# Design review: a minibinder for a PC4-like domain

The starting design was a 92-residue helical minibinder against the transcriptional coactivator p15 (PC4) C-terminal domain-containing protein from Posidoniimonas corsicana.

Target sequence: MTNSTTKNAPVDRVRLGRISAAIWKQTAGDGKTFYNFTIERSYKDEAGNYQSAASFSLGDALVVAKLANLVDTRIRKLMDAEYAASRSDEEYGDAE

Starting design: LFYFMYQVYRRHIRAAERYLKRHPSKKLTSLIAKAKKALKNFDALAKANGIGADEEDDAIEARLSKAAAKKYFQAEDDVEDVLDDIEKFIAQ

Folding the sequences together gives this model.
């Protein structure tokens, strides 16, 4: 039983400075797929290692807003490509 | 997206300058000067590498050599480091 597969890797990332968005393709209980996304900031801890956080400071707000806009564009492109691919297969199959 | 991030960093520096005017500090003066120098270096590397105003990071990485991309993104990281120091100073 493989019960950890829904977050293997994001399908896309958009980064602005130390704030990044990850786009994920998920499978619902009925087997249908859908996209969601996360936004995180990275920071260096005292040891110099990068960590992530989901809280943001005052200076991060415009960056988060810009990332959300870029994510909307990228997800819509992914959905359009999937639709075009499914219509191409359907049209090819129906042409006979 | 160099231009967008450049304006974000400028906005942060301007806010720190307004804070400094109300709360004089030699330490904060030094940090602001360091941030301005780091931002100037980031801007210079953007120009040297022909970074488009709206060019996304993945496109930049795809067209620059690995060494040039590393330098460019390190320059941005350097700005981020100093701005983090400023934010920590003000929050004390």
């Amino acid at each position: 039983m493989t019960n950890s597969t829904t977050k293997n890797a994001p399908v896309d990332r958009v980064r602005l400075g130390r704030i990044s968005a990850a786009i994920w393709k998920q499978t619902a209980g009925d087997g249908k797929t859908f996209y969601n996304f996360t936004i995180e900031r990275s920071y260096k801890d005292e040891a110099g290692n990068y960590q992530s956080a989901a809280s943001f400071s005052l200076g991060d707000a415009l960056v988060v807003a810009k990332l959300a806009n870029l994510v909307d564009t990228r997800i819509r492109k992914l959905m359009d490509a999937e639709y075009a691919a499914s219509r191409s297969d359907e049209e090819y199959g129906d042409a006979e | 997206l160099f231009y967008f991030m450049y304006q974000v960093y400028r906005r942060h520096i301007r806010a720190a300058e307004r804070y400094l005017k109300r709360h004089p500090s030699k330490k904060l003066t030094s940090l602001i000067a360091k941030a301005k120098k780091a931002l100037k270096n980031f801007d210079a590397l953007a120009k040297a590498n022909g970074i488009g105003a709206d060019e996304e990071d993945d496109a930049i990485e795809a067209r620059l050599s690995k060494a040039a991309a590393k330098k460019y993104f390190q320059a941005e990281d350097d700005v981020e480091d100093v701005l983090d120091d400023i934010e920590k100073f003000i929050a004390q």

The binder's first helix laid F4, M5, V8 and R11 against a patch formed by target L16, L62, V63 and K66. Binder E56, D57 and D58 paired with target R15 and R74, while D77, E80, D81 and D84 on the fourth helix gathered around target R18. All structures and effects came from comparing computed predictions, and none was measured.

## Trial 1: H12N+E87K

Neither binder H12 nor E87 had a stable partner. With H12N+E87K, binding was expected to increase over the start, and this became the current lead. N12 hydrogen-bonded to the backbone of target G59, whereas K87 sat near the like-charged target R41. The new hydrogen bond was the likelier benefit, though the changes came together.

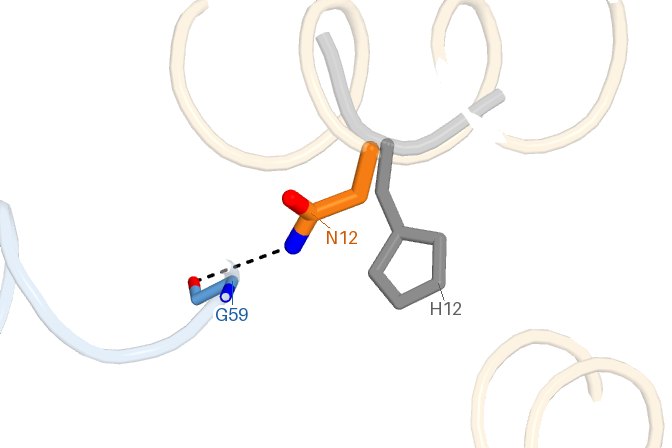
H12N beside target G59, with the old side chain gray, the new one orange and target residues blue. Here and below, any dashes link polar atoms that lie close in one sampled model; the description keeps to bonds found in a majority of the models.

## Trial 2: Y9T+E76Q

Binder Y9 and E76 both grazed target G17. The variant was predicted to underperform the current lead. T9 lost that touch and Q76 kept it. Such faint contacts explained little, though lost aromatic bulk or negative charge may have mattered.

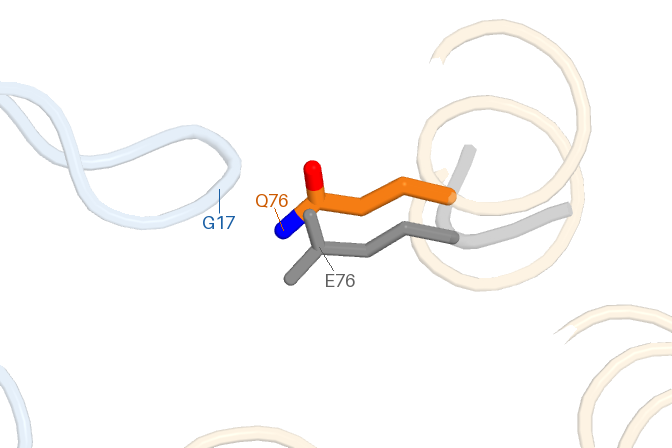
E76Q beside target G17.

## Trial 3: K88R

Binder K88 made no lasting contact with the target. With arginine there, engagement was predicted to be preserved. R88 hydrogen-bonded to the backbone of target K44, but a bond at the interface's edge may offer little over one to water.

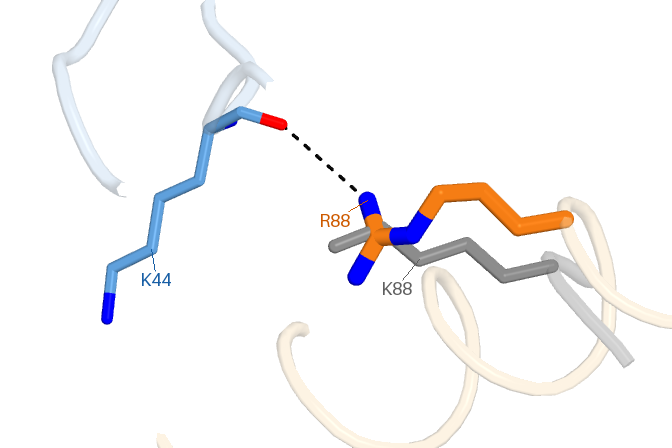
K88R beside target K44.

## Trial 4: R11I+D81E

Binder R11 rested against target L62, and D81 formed a salt bridge with target R18. The variant was modelled to bind about as strongly as the current lead. I11 only brushed L62, while E81 kept the bridge, suggesting that either acid could serve.

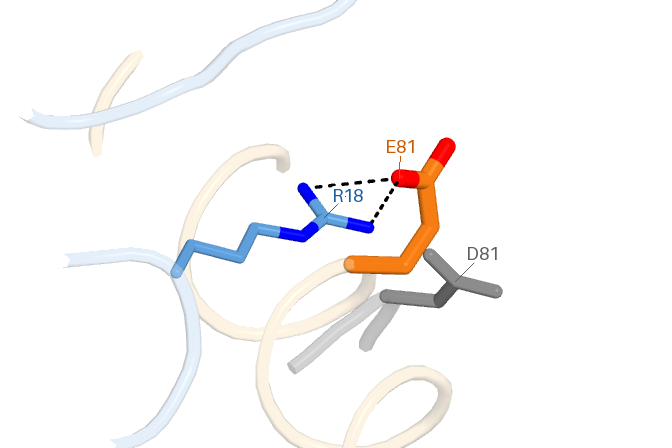
D81E beside target R18.

## Trial 5: N12L+E80Y+D84Y

Binder N12 bonded to target G59, E80 lay against target R18, and D84 paired with that arginine. The predicted binding outlook was strongly negative. L12 and Y80 met target L58, which Y84 skimmed, and Y80 still touched R18. The added hydrophobic contact apparently could not replace the lost hydrogen bond and charges.

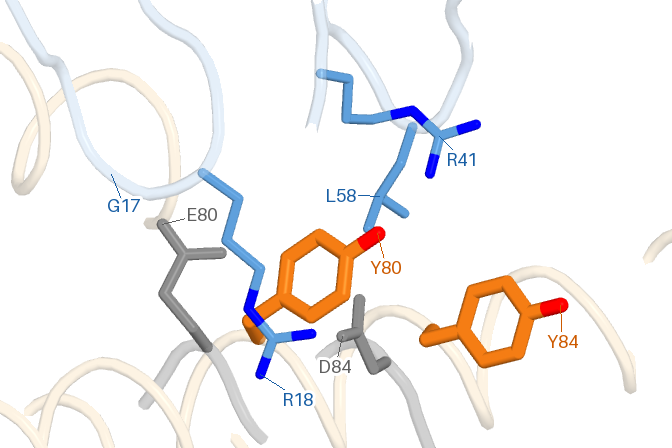
E80Y and D84Y among target G17, R18, R41 and L58.

## Trial 6: D84Q

Binder D84 formed a salt bridge with target R18. With D84Q, binding was expected to increase, and the variant became the current lead. Q84 hydrogen-bonded to both R18 and the backbone of target K44. Binder D77 also gained bonds to target K44 and Y50, and D81 settled against K44. The longer amide, able to donate and accept hydrogen bonds, probably helped tie these neighbors together.

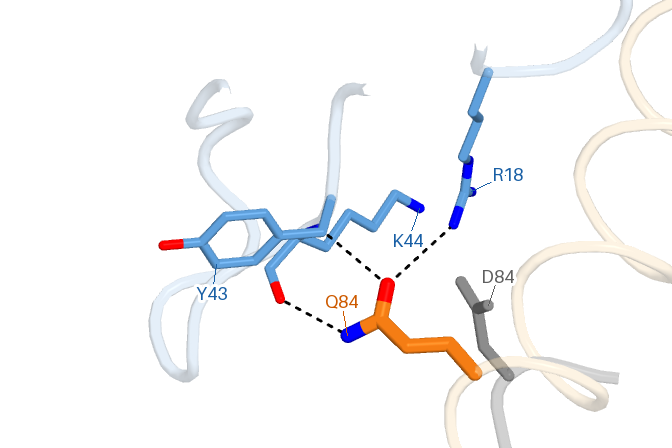
D84Q with target R18, Y43 and K44.

## Trial 7: E56P+D57A+K88R

Binder E56 paired with target R74, D57 now only grazed target R15, and K88 was free. This variant was predicted to match the current lead. P56 met target V14, A57 made a backbone-to-backbone hydrogen bond with R15, and R88 reached the target's K44 backbone. Binder D54 gained a bridge to target K66. Losing the R74 bridge and binder L1's contact with target L16 may have offset these gains.

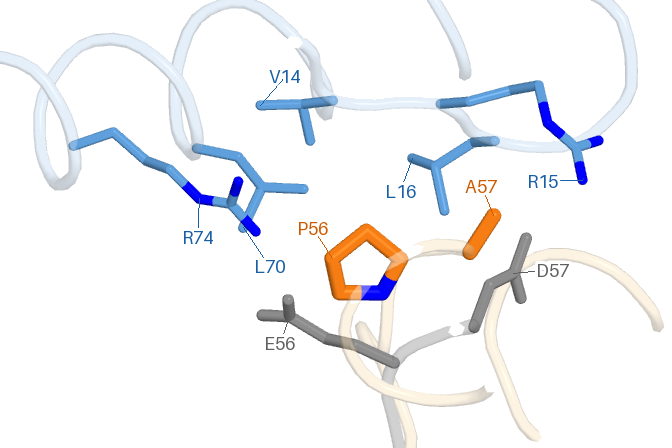
E56P and D57A with target V14, R15, L16, L70 and R74.

## Trial 8: F4Y+D77E+K87A

Binder F4 nestled among target L16, L62, V63 and K66. D77 bonded to target R18, K44 and Y50, and K87 lay near target R41. Engagement was predicted to be impaired. Y4 bonded to the L62 backbone but left L16 and V63, E77 lost K44, and A87 touched nothing. The added hydroxyl or the longer acid may have spoiled a close fit.

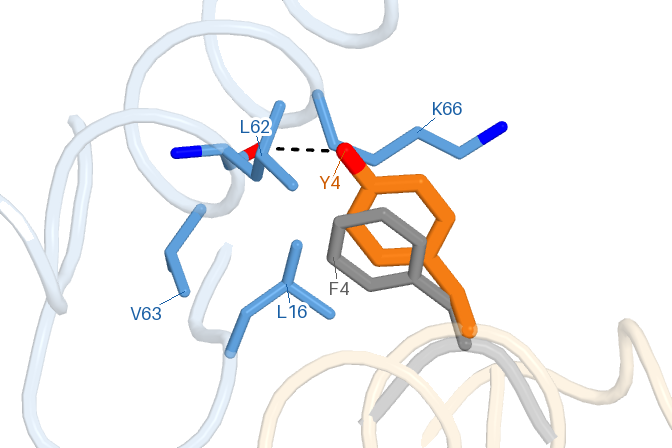
F4Y with target L16, L62, V63 and K66.

## Trial 9: A48E+D57A+K88R

Binder A48 and K88 had no regular partners, and D57 brushed target R15. The variant was modelled to bind about as well as the current lead. E48 and A57 held no contact, and R88 again reached the target's K44 backbone. Alanine at 57 was evidently not enough to create the backbone bond to R15.

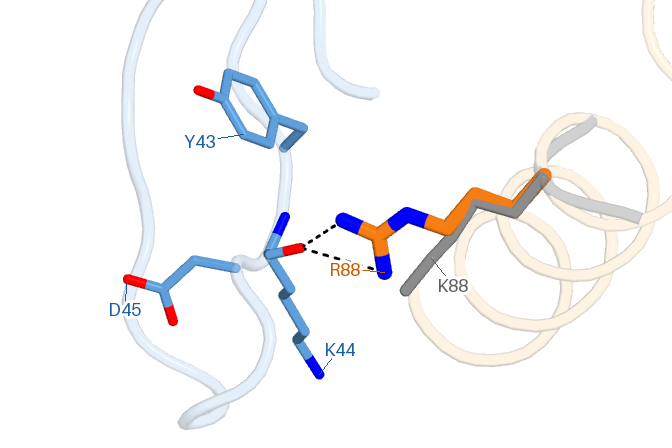
K88R with target Y43, K44 and D45.

## Trial 10: E56P+K88R

Binder E56 bridged to target R74, while K88 had no partner. The predicted binding outlook was neutral. P56 lay against target V14 and L70, and R88 bonded as before. The unchanged D57 made the backbone bond to target R15, suggesting that this bond depended on replacing E56.

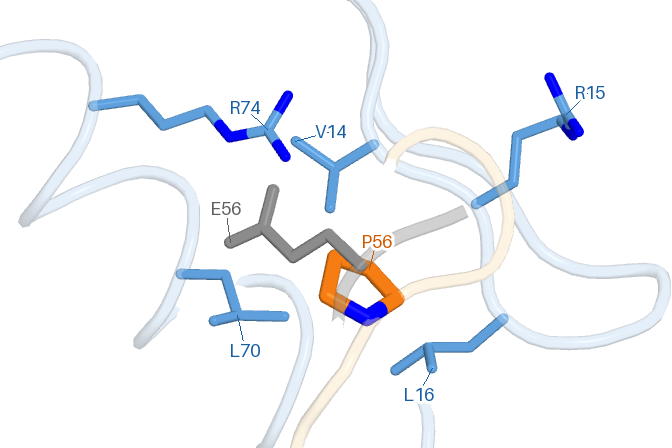
E56P, with the old binder laid onto the new pose, among target V14, R15, L16, L70 and R74.

## Trial 11: K88R

Binder K88, still unengaged, was changed alone, this time alongside Q84. Binding was expected to stay level with the current lead. R88 found the target's K44 backbone and binder Q84 leaned against K44, again with no evident benefit.

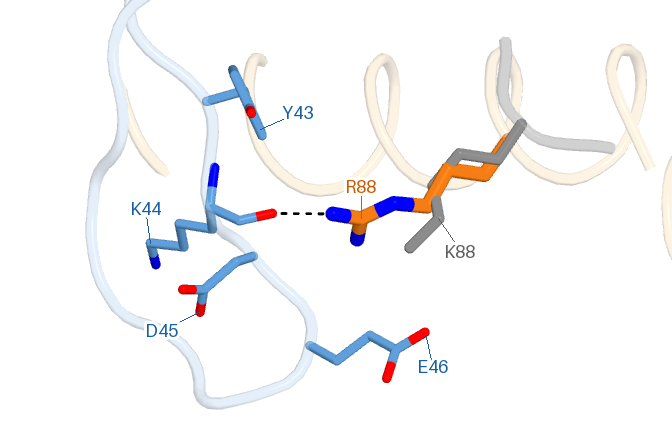
K88R with target Y43, K44, D45 and E46.

## Trial 12: Y3S+E56A+D57A

Binder Y3 had no stable contact, E56 paired with target R74, and D57 skimmed target R15. The variant was predicted to outperform the current lead and replaced it. S3 stayed unengaged, A56 lightly touched target V14, R15, L16 and R74, and A57 bonded backbone to backbone with R15. Binder D54 paired with target K66, and D58 took over R74 despite nearing target D12.

Small side chains may have let this segment settle against the target's strand. The backbone bond had also appeared in neutral trials, however, and no single change could be credited.

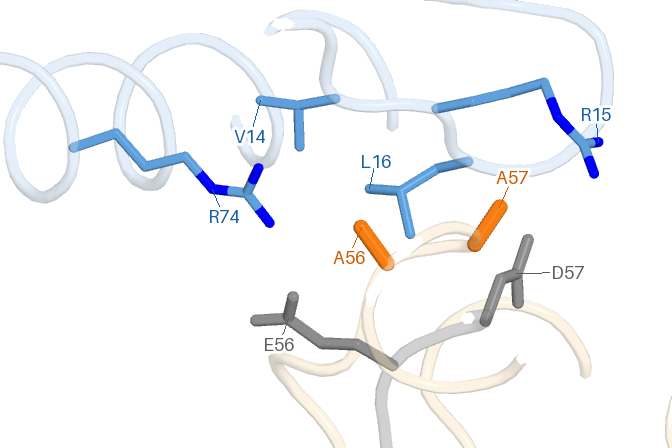
E56A and D57A with target V14, R15, L16 and R74.

## Trial 13: R11M+D58Y+Q84M

Binder R11 touched target L62, D58 paired with target R74 near D12, and Q84 bonded to target R18 and K44. Engagement was predicted to be severely impaired. M11 kept L62, but Y58 and M84 lost their partners, and binder D81 no longer nestled against K44. The missing polar links were the probable cause.

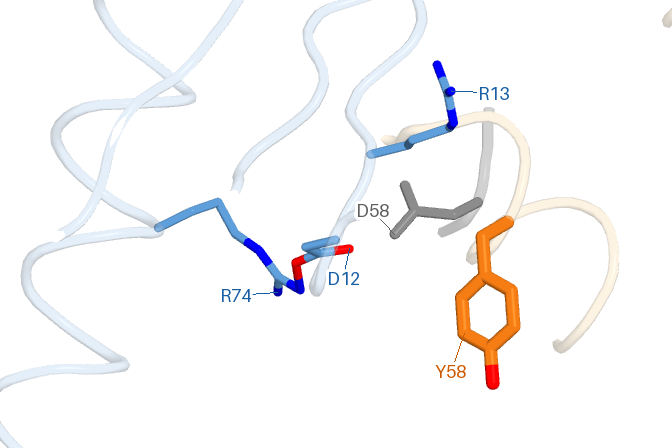
D58Y with target D12, R13 and R74.

## Trial 14: F4V+Y9Q+D77I

Binder F4 covered the patch around target L16 and V63, Y9 grazed target G17, and D77 held target R18, K44 and Y50. The variant was modelled to bind far less strongly than the current lead. It could not be placed reliably, so its contacts were unknown. Shrinking F4 and removing D77's charge plausibly weakened both main anchors.

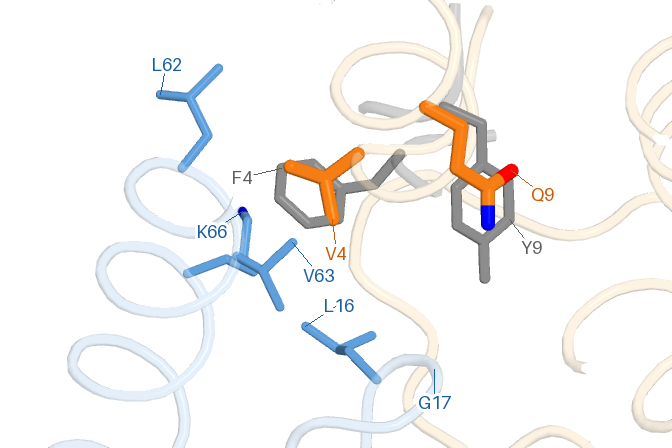
F4V and Y9Q with target L16, G17, L62, V63 and K66.

## Trial 15: K87E

Binder K87 sat near the like-charged target R41. The predicted binding outlook was neutral. The restored glutamate only brushed target S57. Charge here seemed unimportant, pointing to H12N as the likelier source of the gain in trial 1.

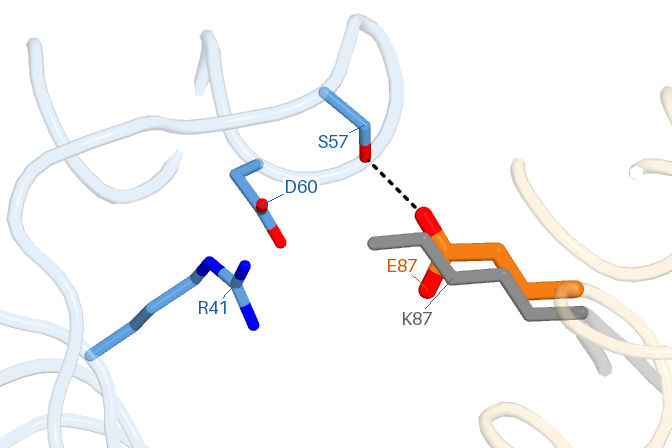
K87E with target R41, S57 and D60.

## Trial 16: M5I+D81Q+K87H

Binder M5 touched target L16 and V63, D81 bridged to target R18 and K44, and K87 neighbored target R41. Binding was expected to decrease relative to the current lead. I5 lost V63, Q81 traded its salt bridges for a hydrogen bond to R18, and H87 grazed target S57. Binder D77 also lost its K44 bridge. Shorter reach at 5 and lost charge at 81 could both have contributed.

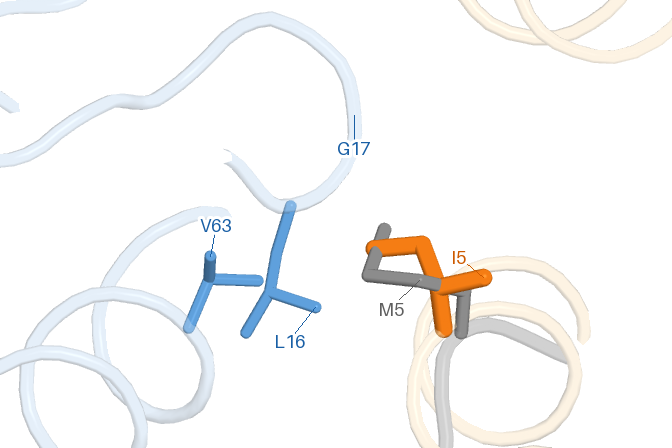
M5I with target L16, G17 and V63.

## Trial 17: E80R

Binder E80 lay against target R18. The arginine variant was predicted to underperform the current lead by a wide margin. R80 still touched R18, now with matching charge. Binder N12 lost target G59, and E76 lost a bridge to target R15, suggesting that repulsion had disturbed the wider interface.

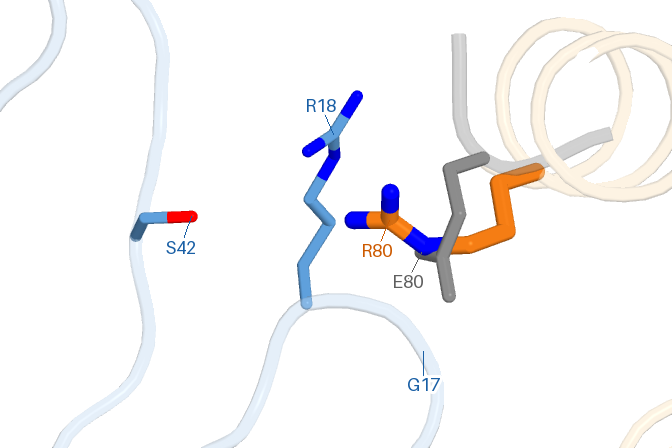
E80R with target G17, R18 and S42.

## What the predictions favor

The best design came from trial 12 and carried Y3S+H12N+E56A+D57A+D84Q+E87K. It was predicted to bind far better than the start, with a confidently modelled interface.

Final design: LFSFMYQVYRRNIRAAERYLKRHPSKKLTSLIAKAKKALKNFDALAKANGIGADEAADAIEARLSKAAAKKYFQAEDDVEDVLQDIKKFIAQ

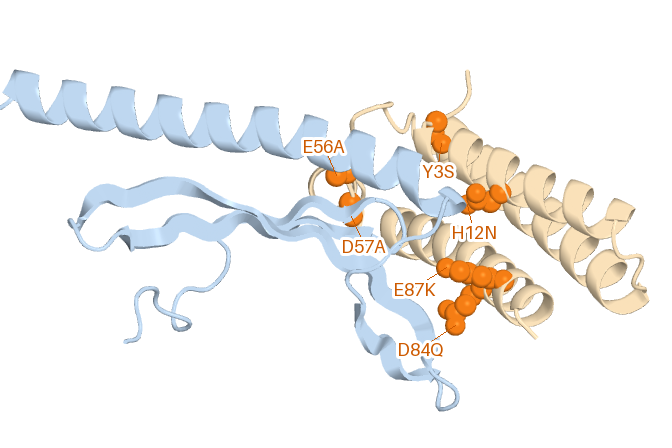
The whole final complex, with the target pale blue, the binder pale orange and side chains that differ from the start as orange spheres.

The predictions favor hydrophobic cover for target L16, L62 and V63, supplied by binder F4, M5 and V8, with a small amide at 12 for the target's G59 backbone. Around target R18, K44 and Y50, they favor aspartate at binder 77, acids at 80 and 81, and glutamine at 84. Along target V14 to L16, alanines at binder 56 and 57 appear suitable, flanked by D54 and D58 for target K66 and R74. Binder positions 87 and 88 offer little.

The clearest thing to avoid is positive charge at binder 80, facing target R18. On the evidence of combined changes, the predictions also disfavor replacing F4 or M5, or trading the polar contacts at binder 12, 58, 77 and 84 for hydrophobic bulk.